# Mutating a nanobody against a Ferroplasma DUF5611 protein

The target is a DUF5611 domain-containing protein from Ferroplasma.

Target sequence: MRTYPVKKTIKINETYVMETLKSRNLEFQQEGDHIISSYPGLKKIELWTDGKKLYVETETDTQYSNPGETIKFFNNLLEALTGYTTKERKKLISK

Starting nanobody, numbered sequentially along the chain: QVQLVESGGGLVQAGGSLRLSCTASGRTISNDPVAWFRQAPGKERDRVSAISESGSSTWYHDSVKGRFTISRDNAKNTVYLQMNSLKPEDTAVYYCAASDLEFNYYIEYYDYWGQGTQVTVSS

Structure prediction before any mutation:
């Protein structure tokens, strides 16, 4: 389980997560308060929030041949959900 | 700080077995896909096996299929490589490596590396 800070300008909730996935043409399922999606190279992307932080759990496809595209997608999704770029998120966790 | 520490290497006769361990500190490794690499003297570092976050997806280089088994115990923050039917060609320094998935190292998939453990297989 990974935990991400969310910019104060974003009102993160289940609706925001689902709308963000919809805008990227991703299908998803709800399992309780968790939202389950996938992408080539990631068998599972599990997302949930307590209204302050984003929580993420992944399952990687170790046989997928193009992990660079997958990583680019995942980082773009995290930026959309948190309001922080990859570079900003890395700085936040390195403190 | 994040550290990966390999253990379980050593000297073994051909046909023998070793179990390598990779234990992480400073980070919960259960979020990370992990791989084992090996490097023989004068050769490039090669990926030997890989395992997904839960362990449900695994990958093996053809040279080790059927002989090596990768596994993980996320409660112990540890990944294992069971090496059976060892051959002199398996002699190398073995490294574990973990990917953060959320970084600007798209070219280098693995962000964290151990210091390595020597495996020597005598004929």
């Amino acid at each position: 389980m990974r935990t991400y800070p969310v910019k104060k300008t974003i009102k993160i909730n289940e609706t925001y997560v689902m709308e963000t996935l919809k805008s990227r043409n991703l299908e998803f399922q709800q399992e309780g308060d968790h939202i389950i999606s996938s992408y080539p190279g990631l068998k599972k992307i599990e997302l949930w929030t307590d209204g302050k932080k984003l929580y993420v759990e992944t399952e990687t496809d170790t046989q997928y041949s193009n992990p660079g595209e997958t990583i680019k997608f995942f980082n773009n999704l995290l930026e959309a959900l948190t309001g922080y770029t990859t570079k900003e998120r890395k700085k936040l966790i390195s403190k | 700080q994040v550290q990966l520490v390999e253990s379980g290497g050593g000297l073994v006769q051909a046909g023998g077995s070793l179990r390598l361990s990779c234990t992480a500190s400073g980070r919960t490794i259960s979020n990370d896909p992990v791989a084992w690499f090996r490097q023989a003297p004068g050769k490039e570092r090669d990926r030997v096996s890989a395992i997904s976050e839960s362990g449900s997806s695994t990958w093996y280089h053809d040279s080790v299929k059927g002989r090596f088994t990768i596994s993980r115990d996320n409660a112990k923050n540890t990944v294992y490589l069971q090496m059976n039917s060892l051959k002199p060609e398996d002699t190398a320094v073995y490294y574990c490596a973990a990917s953060d998935l959320e970084f600007n190292y798209y070219i280098e998939y693995y962000d964290y590396w151990g210091q390595g453990t020597q495996v020597t297989v005598s004929s």

Every structure and binding effect described here is predicted by computation rather than measured.

1. The first mutation is S to G at position 57, in CDR2, where serine rests against target T62 and hydrogen bonds to its side chain and backbone. The mutation makes predicted binding weaker. Glycine only grazes target E59 and T62, and binder T58 loses a hydrogen bond to target Q63. The serine hydroxyl probably helps anchor this loop, and the starting design remains the running best.

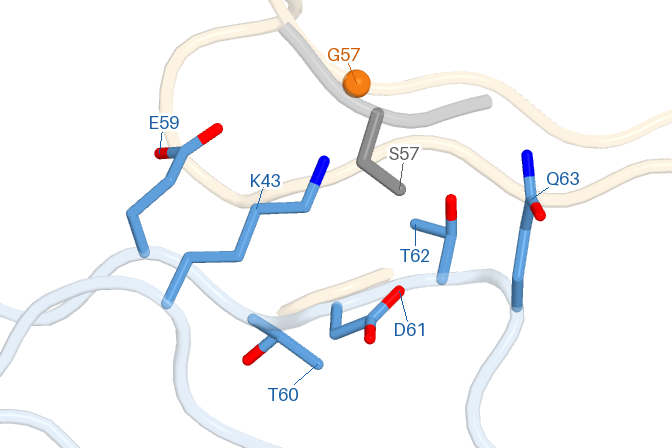
S to G at position 57, with the old side chain gray, the new residue orange and target residues, including E59, T62 and Q63, blue. Only one of the repeated predictions is pictured each time, with dashes for its possible hydrogen bonds; a bond that most other predictions lack is treated as absent in the text.

2. F to H at position 103 replaces a CDR3 ring that only brushes target N75, T86 and K90. For this mutant, the computed strength of binding shrinks sharply. No reliable pose emerges, so contacts cannot explain the loss.

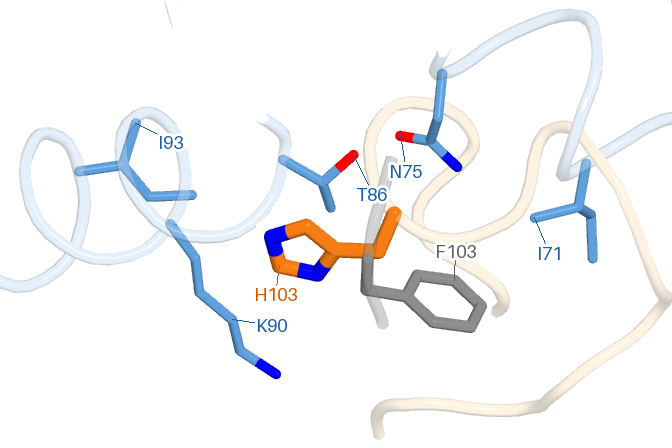
F to H at position 103, laid onto the earlier pose near target N75, T86 and K90.

3. E to R at position 53 reverses the charge of a CDR2 residue that lies along target T58, E59 and T60 and hydrogen bonds to both threonines. This binder is predicted to stick far worse than the running best. It cannot be placed with confidence. Glutamate's fit and hydrogen bonds apparently matter more than its repulsion from target E59.

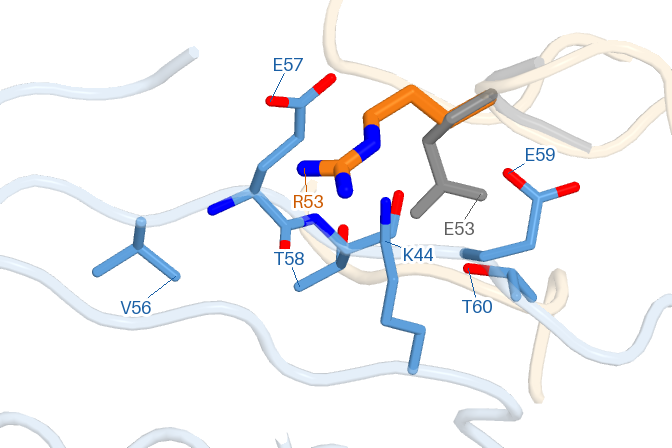
E to R at position 53, laid onto the earlier pose near target T58, E59 and T60.

4. F to S at position 103 removes the ring that skims target N75, T86 and K90. The mutation makes predicted binding stronger and is carried forward. The backbone of S103 takes over a hydrogen bond to target N75 from binder L101. Binder D100 gains a salt bridge to target K90, while binder L101 and Y106 settle against target T58 and K72, respectively. A small side chain may let CDR3 seat better than either ring does.

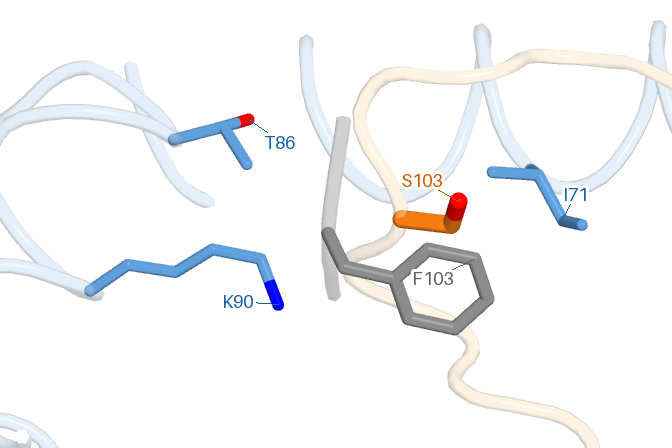
F to S at position 103, with target I71, T86 and K90.

5. I to H at position 51 alters a CDR2 residue in only glancing contact with target T62. The expected strength of binding drops steeply, and no dependable pose is found. Isoleucine here commonly faces a nanobody's core, so a polar ring may disturb the loop's support.

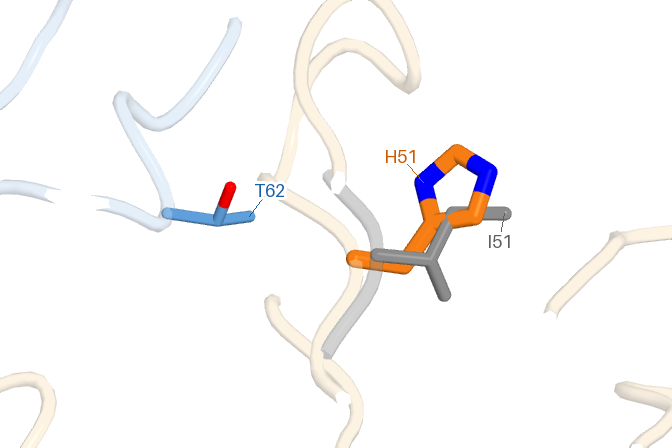
I to H at position 51, laid onto the earlier pose near target T62.

6. S to H at position 52 replaces a CDR2 hydroxyl that hydrogen bonds to target E59. The binder bearing histidine is predicted to hold the target much less well than the running best. Its placement is uncertain, but the ring may be too large for the space serine fills.

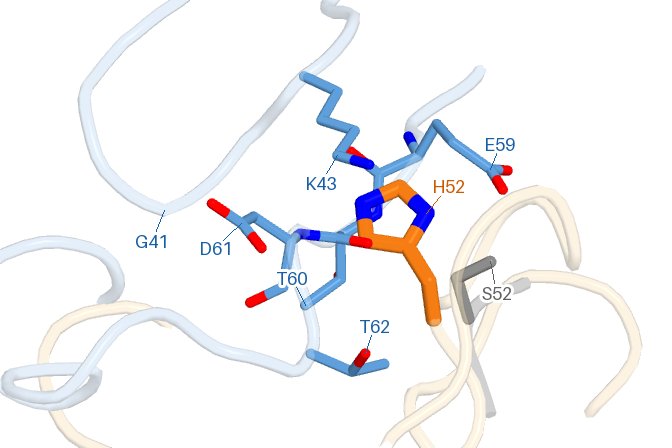
S to H at position 52, laid onto the earlier pose near target E59, T60 and T62.

7. E to R at position 102 changes a CDR3 glutamate that forms salt bridges with target R2 and R89, hydrogen bonds to Y4 and lies against Y4 and L78. The mutation weakens modelled binding. Arginine touches target R2, Y4 and I93 and makes a backbone hydrogen bond to Y4, but both salt bridges vanish, as does the one from binder D100 to target K90. This basic patch appears to prefer an acidic partner.

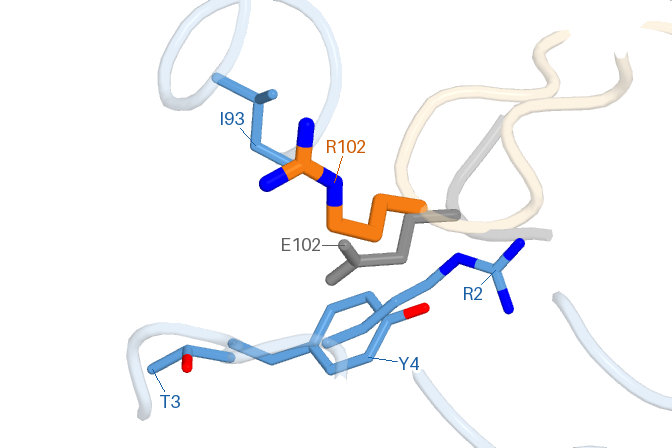
E to R at position 102, with the old binder laid onto the new pose near target R2, Y4 and I93.

8. S to R at position 54 lengthens a CDR2 residue whose side chain and backbone both hydrogen bond to target E59. For this mutant, the predicted strength of binding grows, and it becomes the running best. Arginine keeps the backbone bond, lies along E59 and reaches target E57 to form a salt bridge. The gain probably comes from matching this acidic strand with a long, positive side chain.

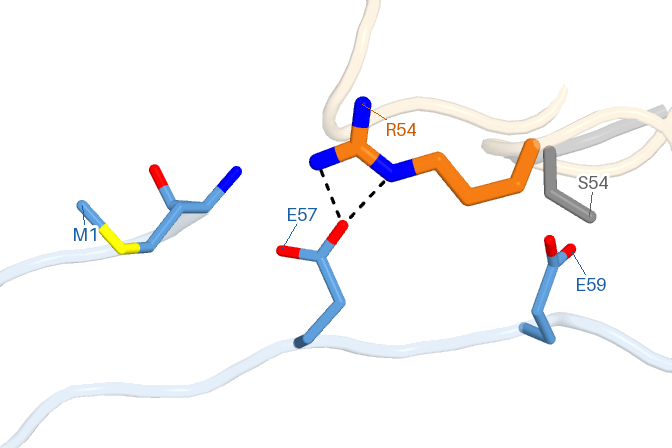
S to R at position 54, with target M1, E57 and E59.

9. S to D at position 52 replaces the serine that hydrogen bonds to target E59 and now also rests on T60. This binder is expected to stick far worse than the running best, and it has no trustworthy pose. Aspartate may repel E59, although the loss with histidine too suggests a more general need for a small hydrogen bond donor.

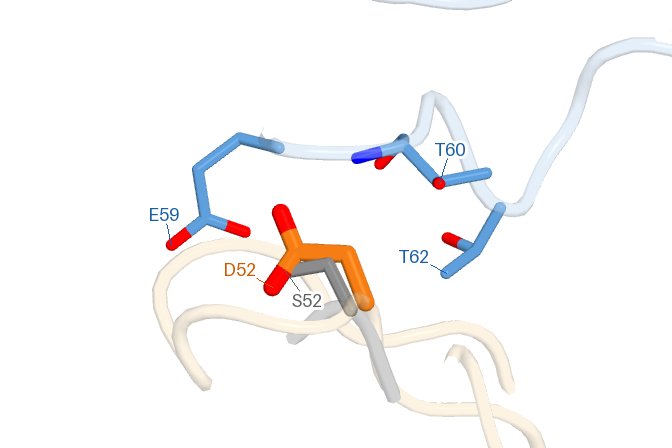
S to D at position 52, laid onto the earlier pose near target E59, T60 and T62.

10. N to R at position 31 alters a CDR1 residue that hydrogen bonds to the backbone of target M1, leans on target R2 and bonds to R2 through its own backbone. The mutation makes computed binding weaker. Arginine keeps the R2 contacts but loses the M1 bond and brings two positive charges together, either of which could account for the decline.

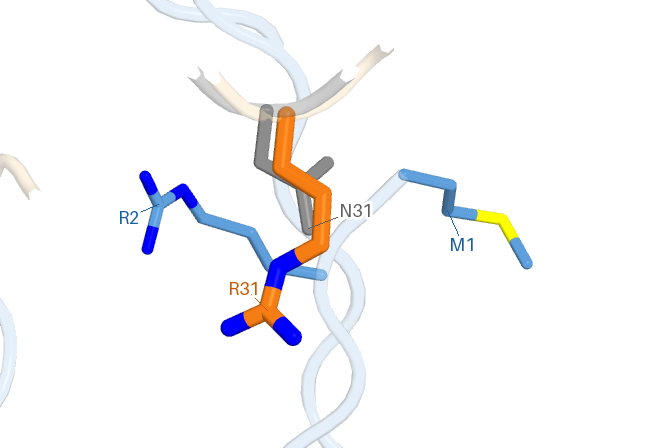
N to R at position 31, with target M1 and R2.

11. D to S at position 100 removes the CDR3 charge that pairs with target K90. The modelled strength of binding grows, and the mutation is kept. The backbone of S100 hydrogen bonds to target R2. Elsewhere, binder D32 gains a salt bridge to R2, binder N31 meets target M1, and binder S56 hydrogen bonds to target K43, although binder R47 loses its bond to target T62. These scattered adjustments seem to outweigh the lost ion pair.

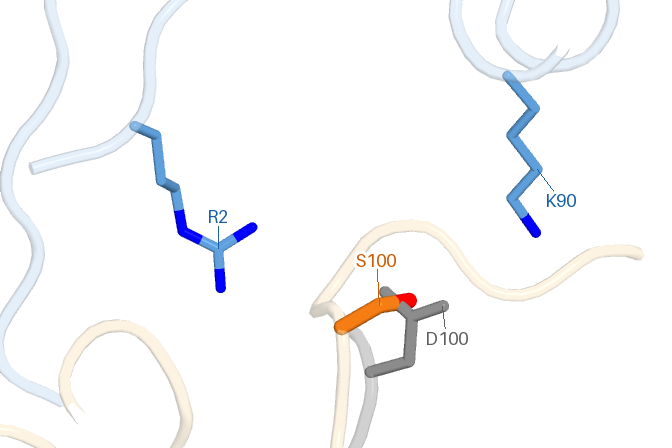
D to S at position 100, with target R2 and K90.

12. L to I at position 101 reshapes a CDR3 side chain nestled against target R2, T58 and F74. The binder bearing isoleucine is predicted to stick much worse than the running best. It touches the same residues, so the contacts do not explain the loss. Branching closer to the backbone may strain the loop or spoil the fit.

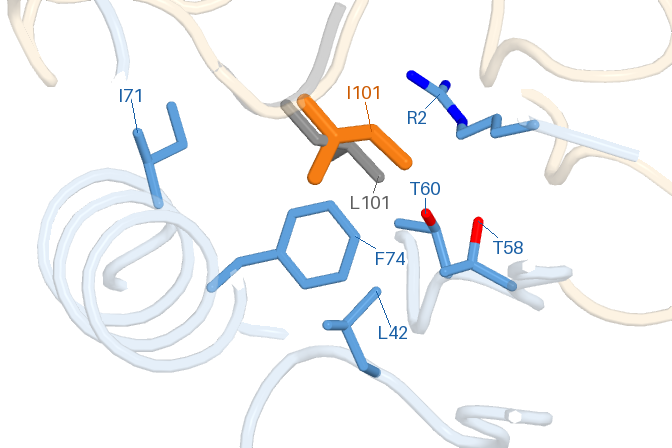
L to I at position 101, with target residues including R2, T58 and F74.

13. S to G at position 103 trims a serine that now only grazes target I71, N75 and K90. The mutation leaves predicted binding about the same, so serine stays. Glycine hydrogen bonds to N75 through its backbone. The earlier benefit of serine thus seems to come from its small size more than its hydroxyl.

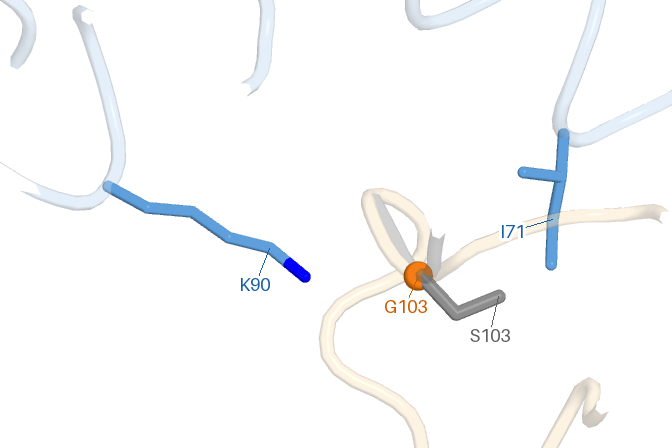
S to G at position 103, with target I71 and K90.

14. Y to Q at position 106 exchanges a CDR3 residue that has no lasting target contact in the running best. For this mutant, the computed strength of binding holds about steady, and tyrosine is retained. Glutamine finds no stable partner either, which probably explains the tolerance.

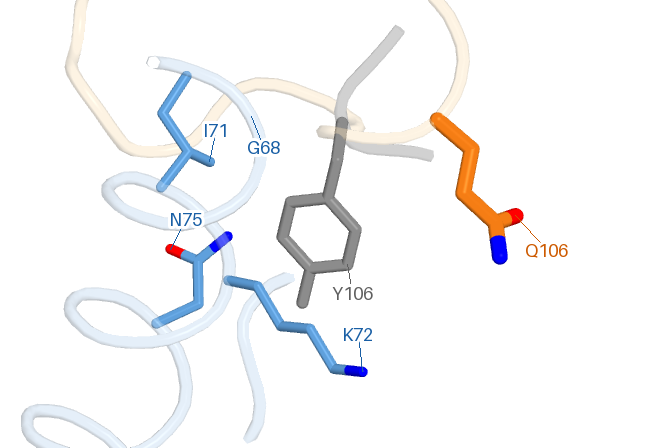
Y to Q at position 106, with target G68, I71, K72 and N75.

15. D to G at position 32 removes a CDR1 carboxylate that forms a salt bridge with target R2. This binder is expected to stick about as well as the running best, which stays unchanged. Glycine hardly reaches R2, and binder N31 and S57 lose their packing against target M1 and T62. The salt bridge appears dispensable, perhaps because binder E102 also pairs with R2.

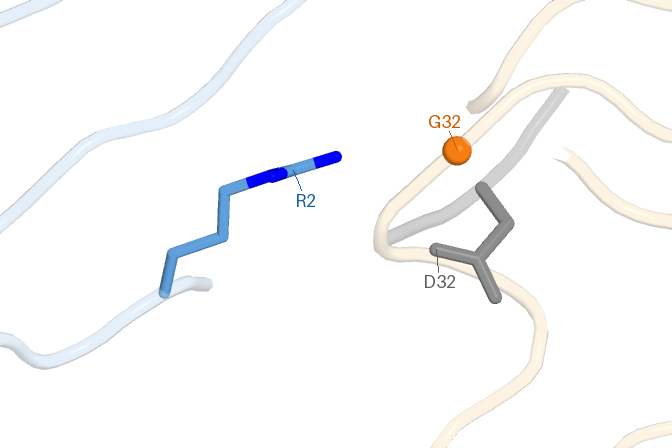
D to G at position 32, with target R2.

16. S to A at position 100 takes the hydroxyl from a residue whose backbone hydrogen bonds to target R2. The mutation makes predicted binding weaker. That bond survives and neighboring residues gain backbone bonds, but binder E102 loses its salt bridge to R2 and its packing against target F74 and L78. A small, neutral, polar residue may shape this loop better than alanine or aspartate does.

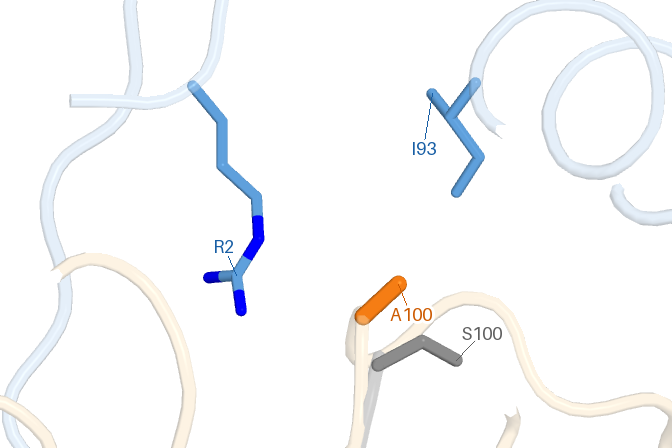
S to A at position 100, with target R2 and I93.

The best design overall combines S to R at position 54, D to S at position 100 and F to S at position 103. It is predicted to bind far better than the starting nanobody, and its interface is modelled with confidence.

Final sequence: QVQLVESGGGLVQAGGSLRLSCTASGRTISNDPVAWFRQAPGKERDRVSAISERGSSTWYHDSVKGRFTISRDNAKNTVYLQMNSLKPEDTAVYYCAASSLESNYYIEYYDYWGQGTQVTVSS

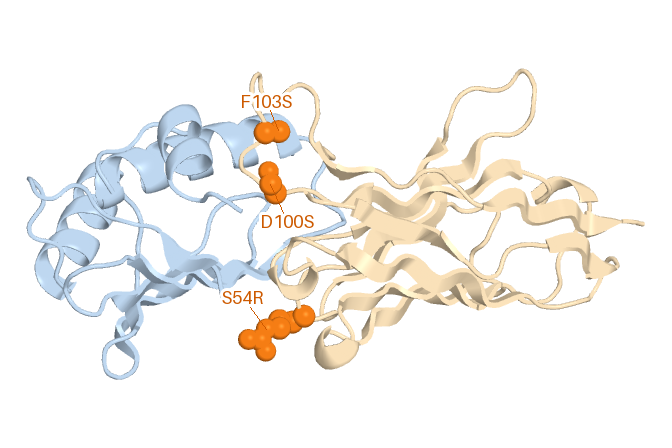
The whole final complex, with the target pale blue, the binder pale orange and the side chains that differ from the start as orange spheres.

The predictions favor a binder that meets two differently charged parts of this target. Along the acidic stretch from target E57 to Q63, CDR2 does best with hydrogen bonding serines at 52 and 57, glutamate at 53 to engage target T58 and T60, and arginine at 54 to reach target E57. Isoleucine at 51 is worth keeping despite its scant contact. Around target R2, Y4, F74 and R89, the preferred binder residues are asparagine at 31, serine at 100, leucine at 101 and glutamate at 102, with a small residue at 103. Binder position 32 tolerates glycine, and 106 tolerates glutamine.

The predictions disfavor arginine at binder positions 31, 53 and 102, histidine at 51, larger or acidic residues at 52, glycine at 57, alanine or aspartate at 100, isoleucine at 101 and aromatic rings at 103. Complementary charge appears to help only where the geometry suits it: beside the same acidic strand, arginine improves predicted binding at position 54 and severely weakens it at 53.